Mutating a minibinder against the bactofilin CcmA

The target was the bacterial protein CcmA, of the bactofilin family.

Target sequence: MMRKDQAIDKGDIKAFLGPGSQFEGKLLFDEIVRLDGRFSGEIVSKDTLIVGQEAEIEAEVTVGTLILSGRFKGNIKAGCKVDLRAPARVEGNIETPVLVVEEGVILNSTLHMDGAKKVPVNKTS

Starting binder sequence: SRKMVFDPKEETSSEFAARLRRFFKEEGTTDPVPVVFLFEDENGEPESAELNVSFDKDGRLVIQPIPGLSETVHLNLVLQ

Here is the predicted structure of the unmutated complex.
């Protein structure tokens, strides 16, 4: 029998890396991880990564969903969504089926998206 | 023409977002609208890509594929 509203560790956030923490390496996880510190390296999950506004991340990220409010540099491959929230600052490459951008985000990235339509430059009106 | 064009050489993304918000108010719709994004490819050549753009219930800009298309597009996106 599954309990209603599982505890944070059971279905919401599997790990939390608070402000001031600093990690280098490869992070693999299921469900949800939140990072509020500094991380460099590689992050791999099929689920959700949450990057808080105090976080500084330089990484190769492969996730289902990325919710990002901090500084990021590197490559992002998201299977479901990239959700950029102020005051995020993002540079590098983003591959995602859906990109959501809050006002106040600074984004300087190459976006790779399936299902876009290339158009001749002179056909805009 | 109803197509919106974003040329980062002509305006900031904030200015574009404001134009787009006014467009949605005038049309009275929340349906995604095709927007042509102008950019330069890796060789510095002008390119463009058309993607659907909308605002969600929290006022955040949503960029997503146009349904039914299967082509992959790489665009340089600068939002400030």
């Amino acid at each position: 029998m599954m309990r209603k509203d599982q505890a944070i560790d059971k279905g919401d956030i599997k790990a939390f890396l608070g402000p001031g923490s600093q990690f280098e390496g490869k992070l693999l996880f299921d469900e949800i991880v939140r990072l509020d510190g500094r991380f460099s390296g590689e992050i791999v999950s099929k689920d959700t990564l949450i990057v808080g506004q105090e976080a500084e991340i330089e990484a190769e990220v492969t996730v289902g969903t990325l919710i990002l409010s901090g500084r990021f540099k590197g490559n992002i491959k998201a299977g479901c969504k990239v959700d950029l929230r102020a005051p995020a600052r993002v540079e590098g490459n983003i591959e995602t089926p859906v990109l959501v951008v809050e006002e106040g985000v600074i984004l300087n990235s190459t976006l790779h998206m399936d299902g876009a339509k290339k158009v001749p430059v002179n056909k805009t009106s | 023409s109803r197509k919106m064009v974003f040329d980062p050489k002509e305006e900031t993304s904030s200015e574009f977002a404001a134009r787009l918000r006014r467009f949605f108010k005038e049309e009275g719709t929340t349906d995604p609208v095709p927007v042509v994004f102008l950019f330069e490819d890796e060789n510095g050549e002008p390119e463009s890509a058309e993607l659907n753009v909308s605002f969600d219930k929290d006022g955040r800009l949503v960029i997503q594929p146009i349904p039914g298309l299967s082509e992959t597009v790489h665009l340089n996106l600068v939002l400030q």

All structures and binding effects here are model predictions, so experiments might show something different.

The first mutant carried D56E, L61I and I63Q. Its predicted binding deteriorated sharply from that of the starting design, which served as the initial baseline. In binder strand 4, L61 had made a backbone hydrogen bond with target V101, while I63 had both paired with and packed against target L99. Binder D56 had only grazed target V100. The mutant could not be placed reliably on the target, so there were no new contacts to compare. Putting polar glutamine against a leucine was a plausible cause, but the three mutations were not tested separately.

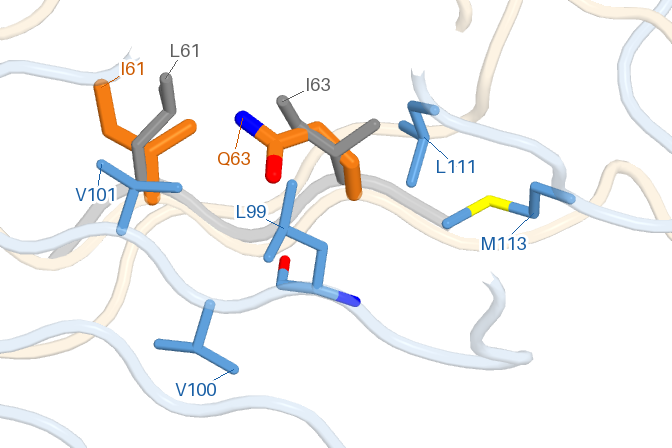
I63Q and L61I near target L99, V100, V101, L111 and M113, with old side chains in gray, new ones in orange and target residues in blue. Here and below, any dashes link polar atoms that lie close in one sampled model; the text follows the consensus of the predictions, so the two can differ.

For the mutant with S1L, L61D and S70H, the computed result was a loss of binding relative to the baseline. Binder position 1 had no stable target contact in either form, and H70 lost the light touch that S70 had made on target G115. Binder D61 kept the backbone hydrogen bond to target V101, so the contacts explained little. Aspartate generally suits a β-strand poorly and may have unsettled strand 4.

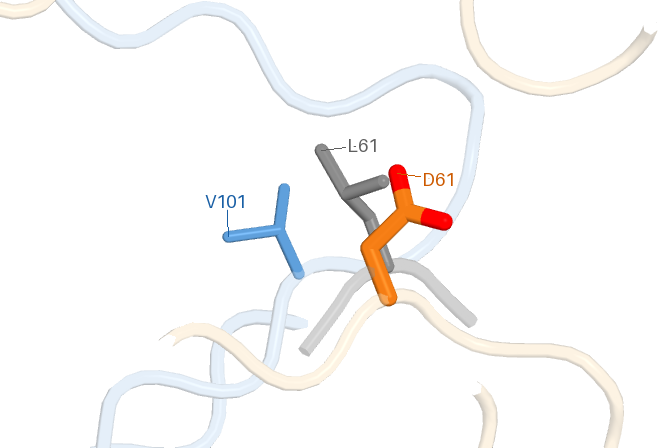
L61D beside target V101.

After R60H, V78I and L79K, the predicted affinity was much lower. Binder H60 still lay against target V100 and E102, but the salt bridge from R60 to target D83 was gone. Binder L79 had packed against target V101 and L107 and paired with the L107 backbone, whereas K79 lay against target E103 and G104 instead. Position 78 remained marginal. Elsewhere, binder V73 lost its backbone bond to target M113, and binder L69 gained one to target G115. Removing a leucine from a hydrophobic patch probably mattered, though its effect was not isolated.

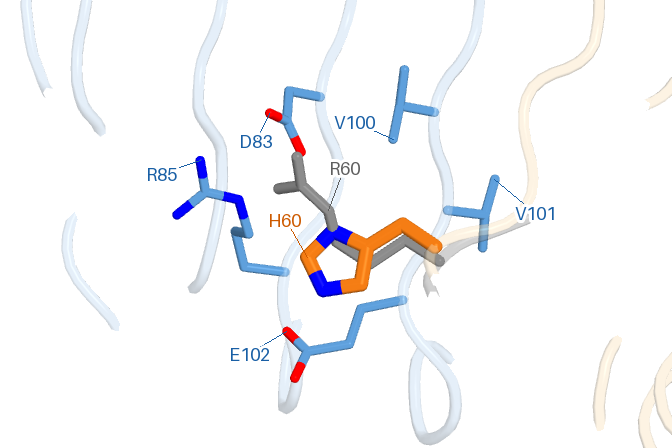
R60H with target D83, R85, V100, V101 and E102.

In comparison to the baseline, the binder carrying L51S and I63V showed essentially no change in modelled affinity. Binder L51 had rested on target M113 and A116, while the smaller serine only brushed M113. Binder V63 kept its backbone bond to target L99, but its side chain now met target M113. The binder shifted, gaining contacts with target P97 and V98 while strand 5 lost hydrogen bonds along target M113 to G115. These changes may have offset each other, and the mutations were not kept.

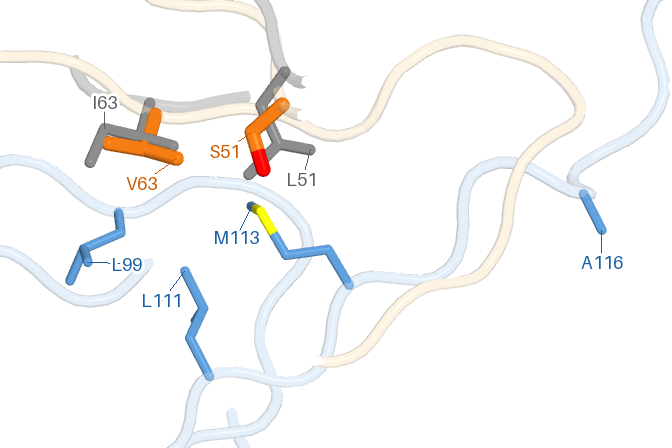
I63V and L51S with target L99, L111, M113 and A116.

In silico, the affinity of the V5Y and V73D mutant was on par with the baseline. Binder V5 had skimmed target T124 and S125, and Y5 made a hydrogen bond to the backbone of target N122. Binder D73 gave up valine's backbone bond to target M113 and its packing against target A116 and K118, and nearby binder L69 and E71 lost contacts too. The tyrosine may have compensated, or the lost contacts may have contributed little. The starting design remained the baseline.

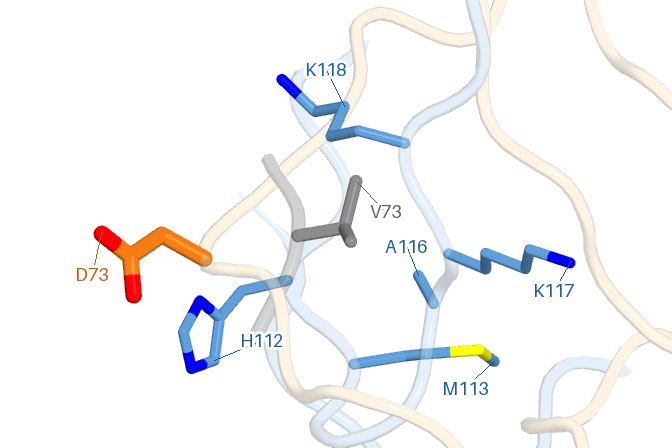
V73D with target H112, M113, A116, K117 and K118.

The takeaway for V5L alone was that predicted binding held steady. Leucine had no lasting target contact, which suggested that valine's faint contact with target T124 and S125 had been dispensable. The mutation was not kept.

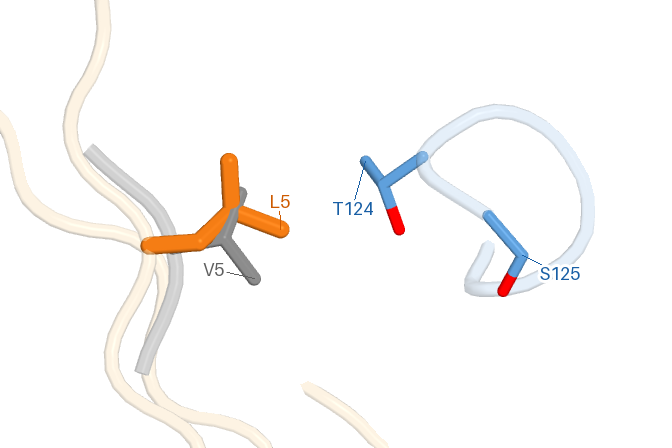
V5L with target T124 and S125.

When D58K and H74K were examined together, the result was a predicted gain in binding over the baseline. Binder position 58, in a loop, had no stable target contact before or after. In strand 5, K74 lay against target T110 and H112 as histidine had, though without the hydrogen bond to H112, and binder V73 added packing against target K117. These small changes did not clearly explain the gain. The added positive charge or lysine's flexibility may have helped, but neither mutation could be credited alone. Both entered the baseline.

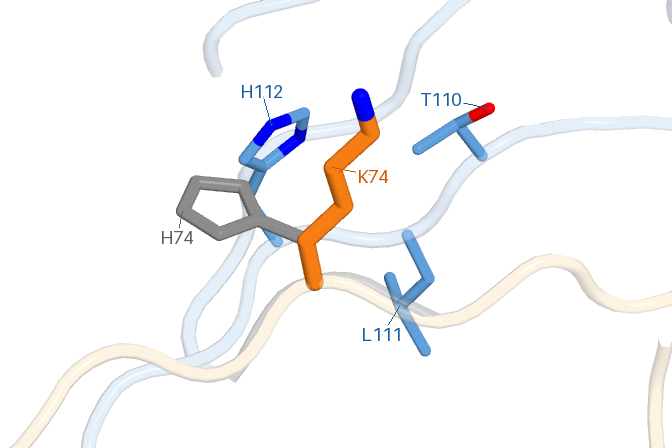
H74K with target T110, L111 and H112.

After E50F and L61E were made on this new baseline, the computed affinity was lower. Binder F50, in strand 3, kept the backbone bond to target K117 but lost glutamate's salt bridge to it, packing against target V119 instead. Binder E61 still paired with target V101, while binder I66 lost its backbone bond to target G115. The missing salt bridge was one possible cause. Another was the acidic residue at position 61, a feature shared with the earlier L61D mutant.

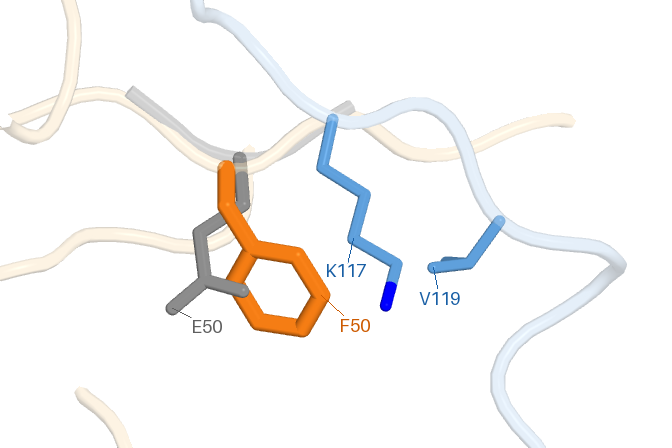
E50F with target K117 and V119.

Compared with the baseline, the binder carrying only Q64Y showed a loss of predicted affinity. Binder Q64, in strand 4, had lightly touched target P97 and M113, whereas tyrosine packed against target V98. That added contact did not explain the loss, although the bulky ring may have fitted awkwardly beside the paired strands.

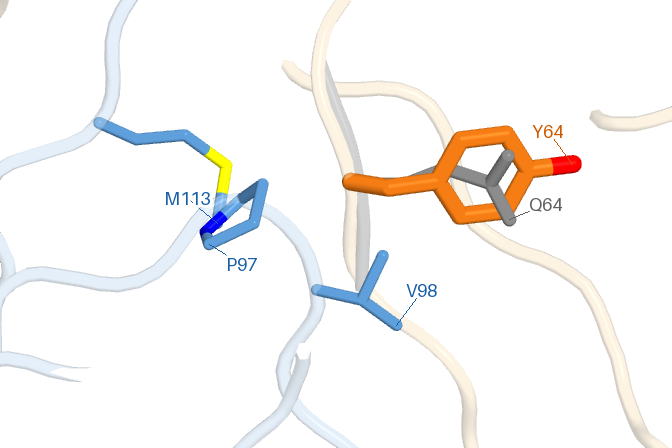
Q64Y with target P97, V98 and M113.

The modelled affinity of the L69Y mutant was level with the baseline. In this binder loop, leucine had contacted target G115 and K117, and tyrosine extended that to A116. Binder E47 and E71 gained contacts with target K118, while binder V73 lost its packing against target K117. The extra contact in this region apparently offered no net benefit, and L69 stayed.

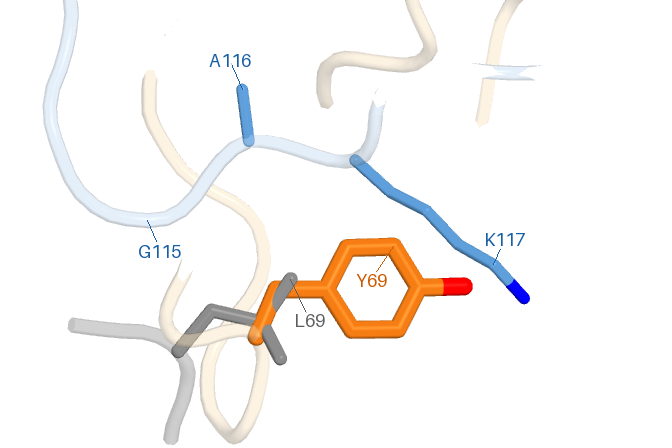
L69Y with target G115, A116 and K117.

For Q80D, the takeaway was that predicted binding stayed about the same. The binder's C-terminal residue only grazed target V105 as either glutamine or aspartate, so its side chain probably had little to contribute. The baseline was unchanged.

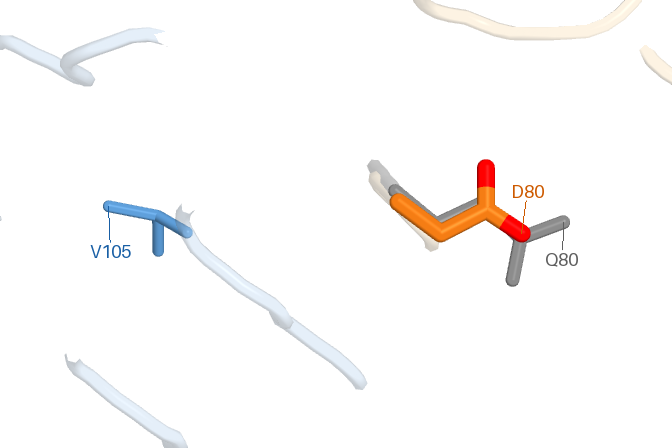
Q80D beside target V105.

Binding was next computed for P65M with V73W, and the result was a large loss relative to the baseline. Binder P65 had rested on target M113 and G115. Methionine left M113, packed against target P97, D114 and G115, and formed a backbone bond with P97. Binder W73 kept valine's contacts and added a hydrogen bond to the backbone of target A116. The contacts therefore did not account for the loss. Proline restricts backbone motion, so its removal may have loosened the loop, or the large tryptophan may have introduced strain.

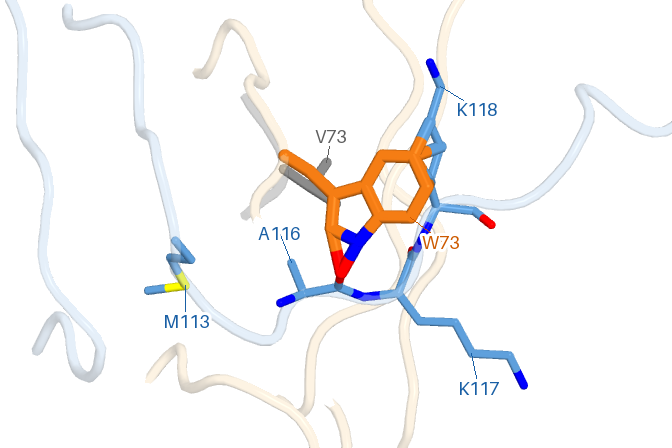
V73W with target M113, A116, K117 and K118.

After L75F, the predicted affinity was higher. Binder L75 had paired with and packed against target L111. Phenylalanine reached a broader hydrophobic patch of target L99, L107 and L111, and its backbone paired with target S109. Strand 5 had thus slipped two residues along the target, a step that keeps side chains on the same face of a sheet. Binder E71 now paired with target M113, and binder G68 and L69 with target G115, while binder E47, S48 and E50 lost polar contacts with target K117 to V119. The gain could have come from the ring, the new alignment or both. L75F joined the baseline.

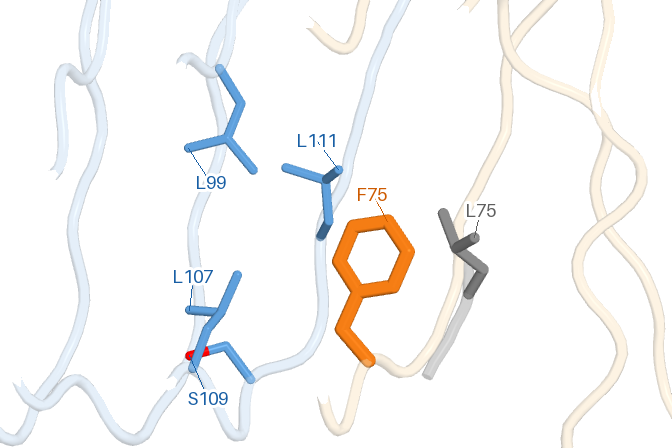
L75F with target L99, L107, S109 and L111, with the old binder superposed on the new pose.

In silico, the mutant combining M4Q, E71Q and the reversal F75L improved in affinity over that baseline. Binder position 4 had no stable target contact in either form. Binder Q71 kept the pairing with target M113 and added a hydrogen bond from its backbone to target H112, and binder S70 gained packing against target D114. The restored L75 no longer reached target L99, but it still packed against target L107 and L111 and paired with S109. The new alignment thus survived without phenylalanine in this sequence. The source of the gain was not isolated, and all three mutations were carried forward.

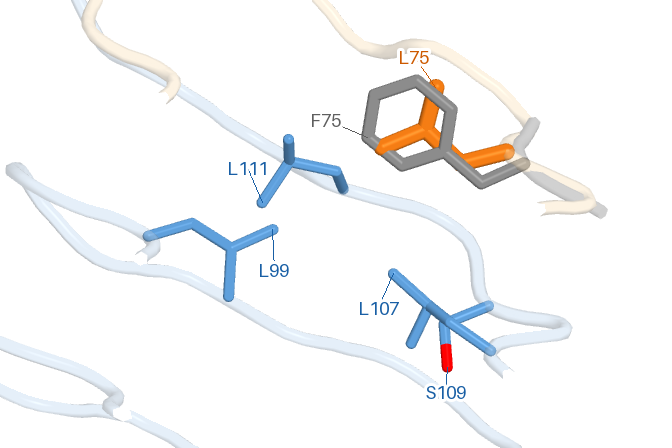
F75L with target L99, L107, S109 and L111, with the old binder superposed on the new pose.

Against the updated baseline, the binder carrying P46K and R60L showed no real change in expected affinity. Binder position 46 had no lasting target contact either way. Binder L60 kept the packing against target V100 and E102, but lost both arginine's salt bridge to target D83 and its closeness to the like-charged target R85. Attraction and repulsion may have roughly cancelled, which also suggested that losing this salt bridge was not the main problem in the earlier R60H mutant. Neither mutation was kept.

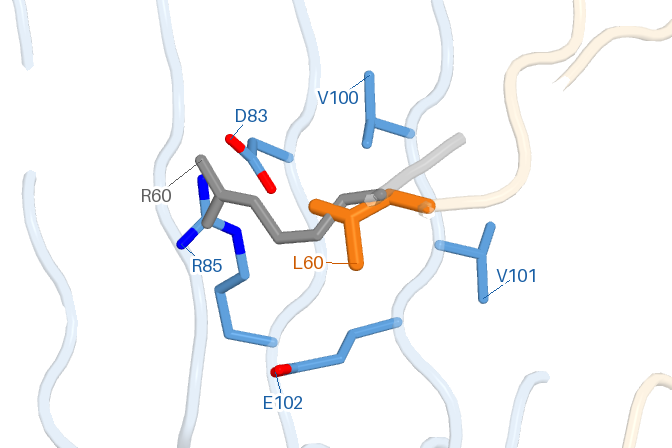
R60L with target D83, R85, V100, V101 and E102.

With I63M, P65Q and L79Y, the computed affinity declined relative to the baseline. Binder M63 kept its contacts with target L99 but lost isoleucine's packing against target M113. Binder Q65 gained a backbone bond to target P97 and traded packing against target D114 for V119. Binder Y79 kept leucine's contacts and spread onto target E102 and E103, while the salt bridge from binder R21 to target E103 disappeared. Reduced hydrophobic packing, a looser loop or the broken salt bridge could each have contributed.

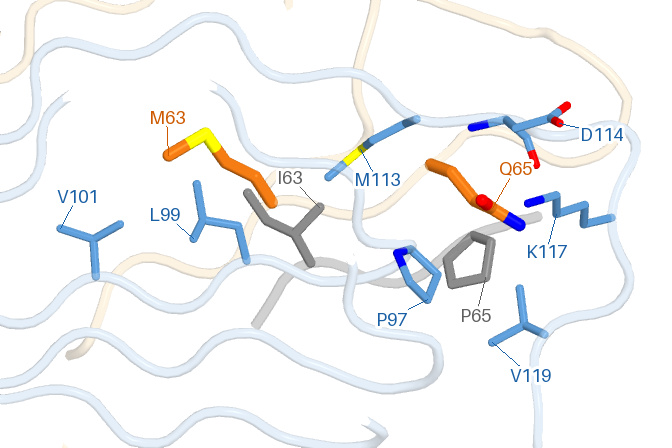
P65Q and I63M with target P97, L99, V101, M113, D114, K117 and V119.

The best design overall differed from the start by M4Q, D58K, E71Q and H74K, with leucine restored at position 75. Its predicted binding was far better than that of the starting design, and its interface was modelled with confidence.

Final binder sequence: SRKQVFDPKEETSSEFAARLRRFFKEEGTTDPVPVVFLFEDENGEPESAELNVSFDKKGRLVIQPIPGLSQTVKLNLVLQ

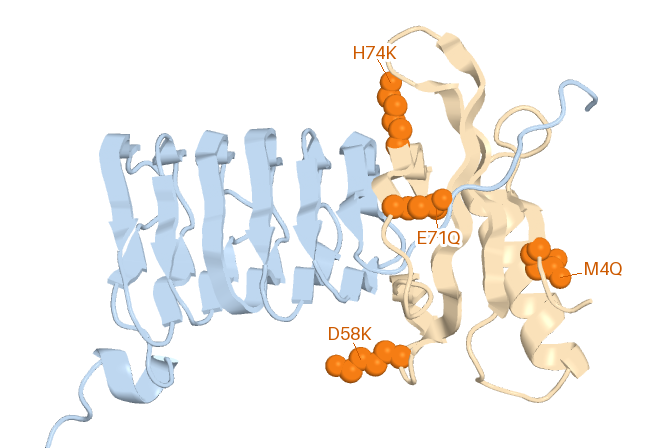
The whole final complex, with the target in pale blue, the binder in pale orange and the side chains that differ from the start as orange spheres.

Taken together, the predictions favored a binder that paired its backbone with two target strands. In binder strand 4, L61 and I63 paired with target V101 and L99. In binder strand 5, Q71, V73, L75 and L77 paired with target M113, L111, S109 and L107 respectively, and binder L79 paired with target G104 and V105. Aliphatic side chains at binder positions 63, 73, 75, 77 and 79 covered the hydrophobic surface formed by target L99, V101, L107, L111 and M113, and phenylalanine also suited position 75. The favored design kept proline at 65 and had glutamine at 71 and lysine at 74, though none of these was tested alone. Contacts with the target from K117 onward appeared dispensable, as did the salt bridge to target D83.

The predictions disfavored tyrosine at binder position 64. Less certainly, because these came in combined mutants, they argued against acidic residues at 61, glutamine or methionine at 63, replacement of P65, tryptophan at 73, and lysine or tyrosine at 79. They favored well-aligned strands with fitted hydrophobic side chains over bulk that merely added contacts.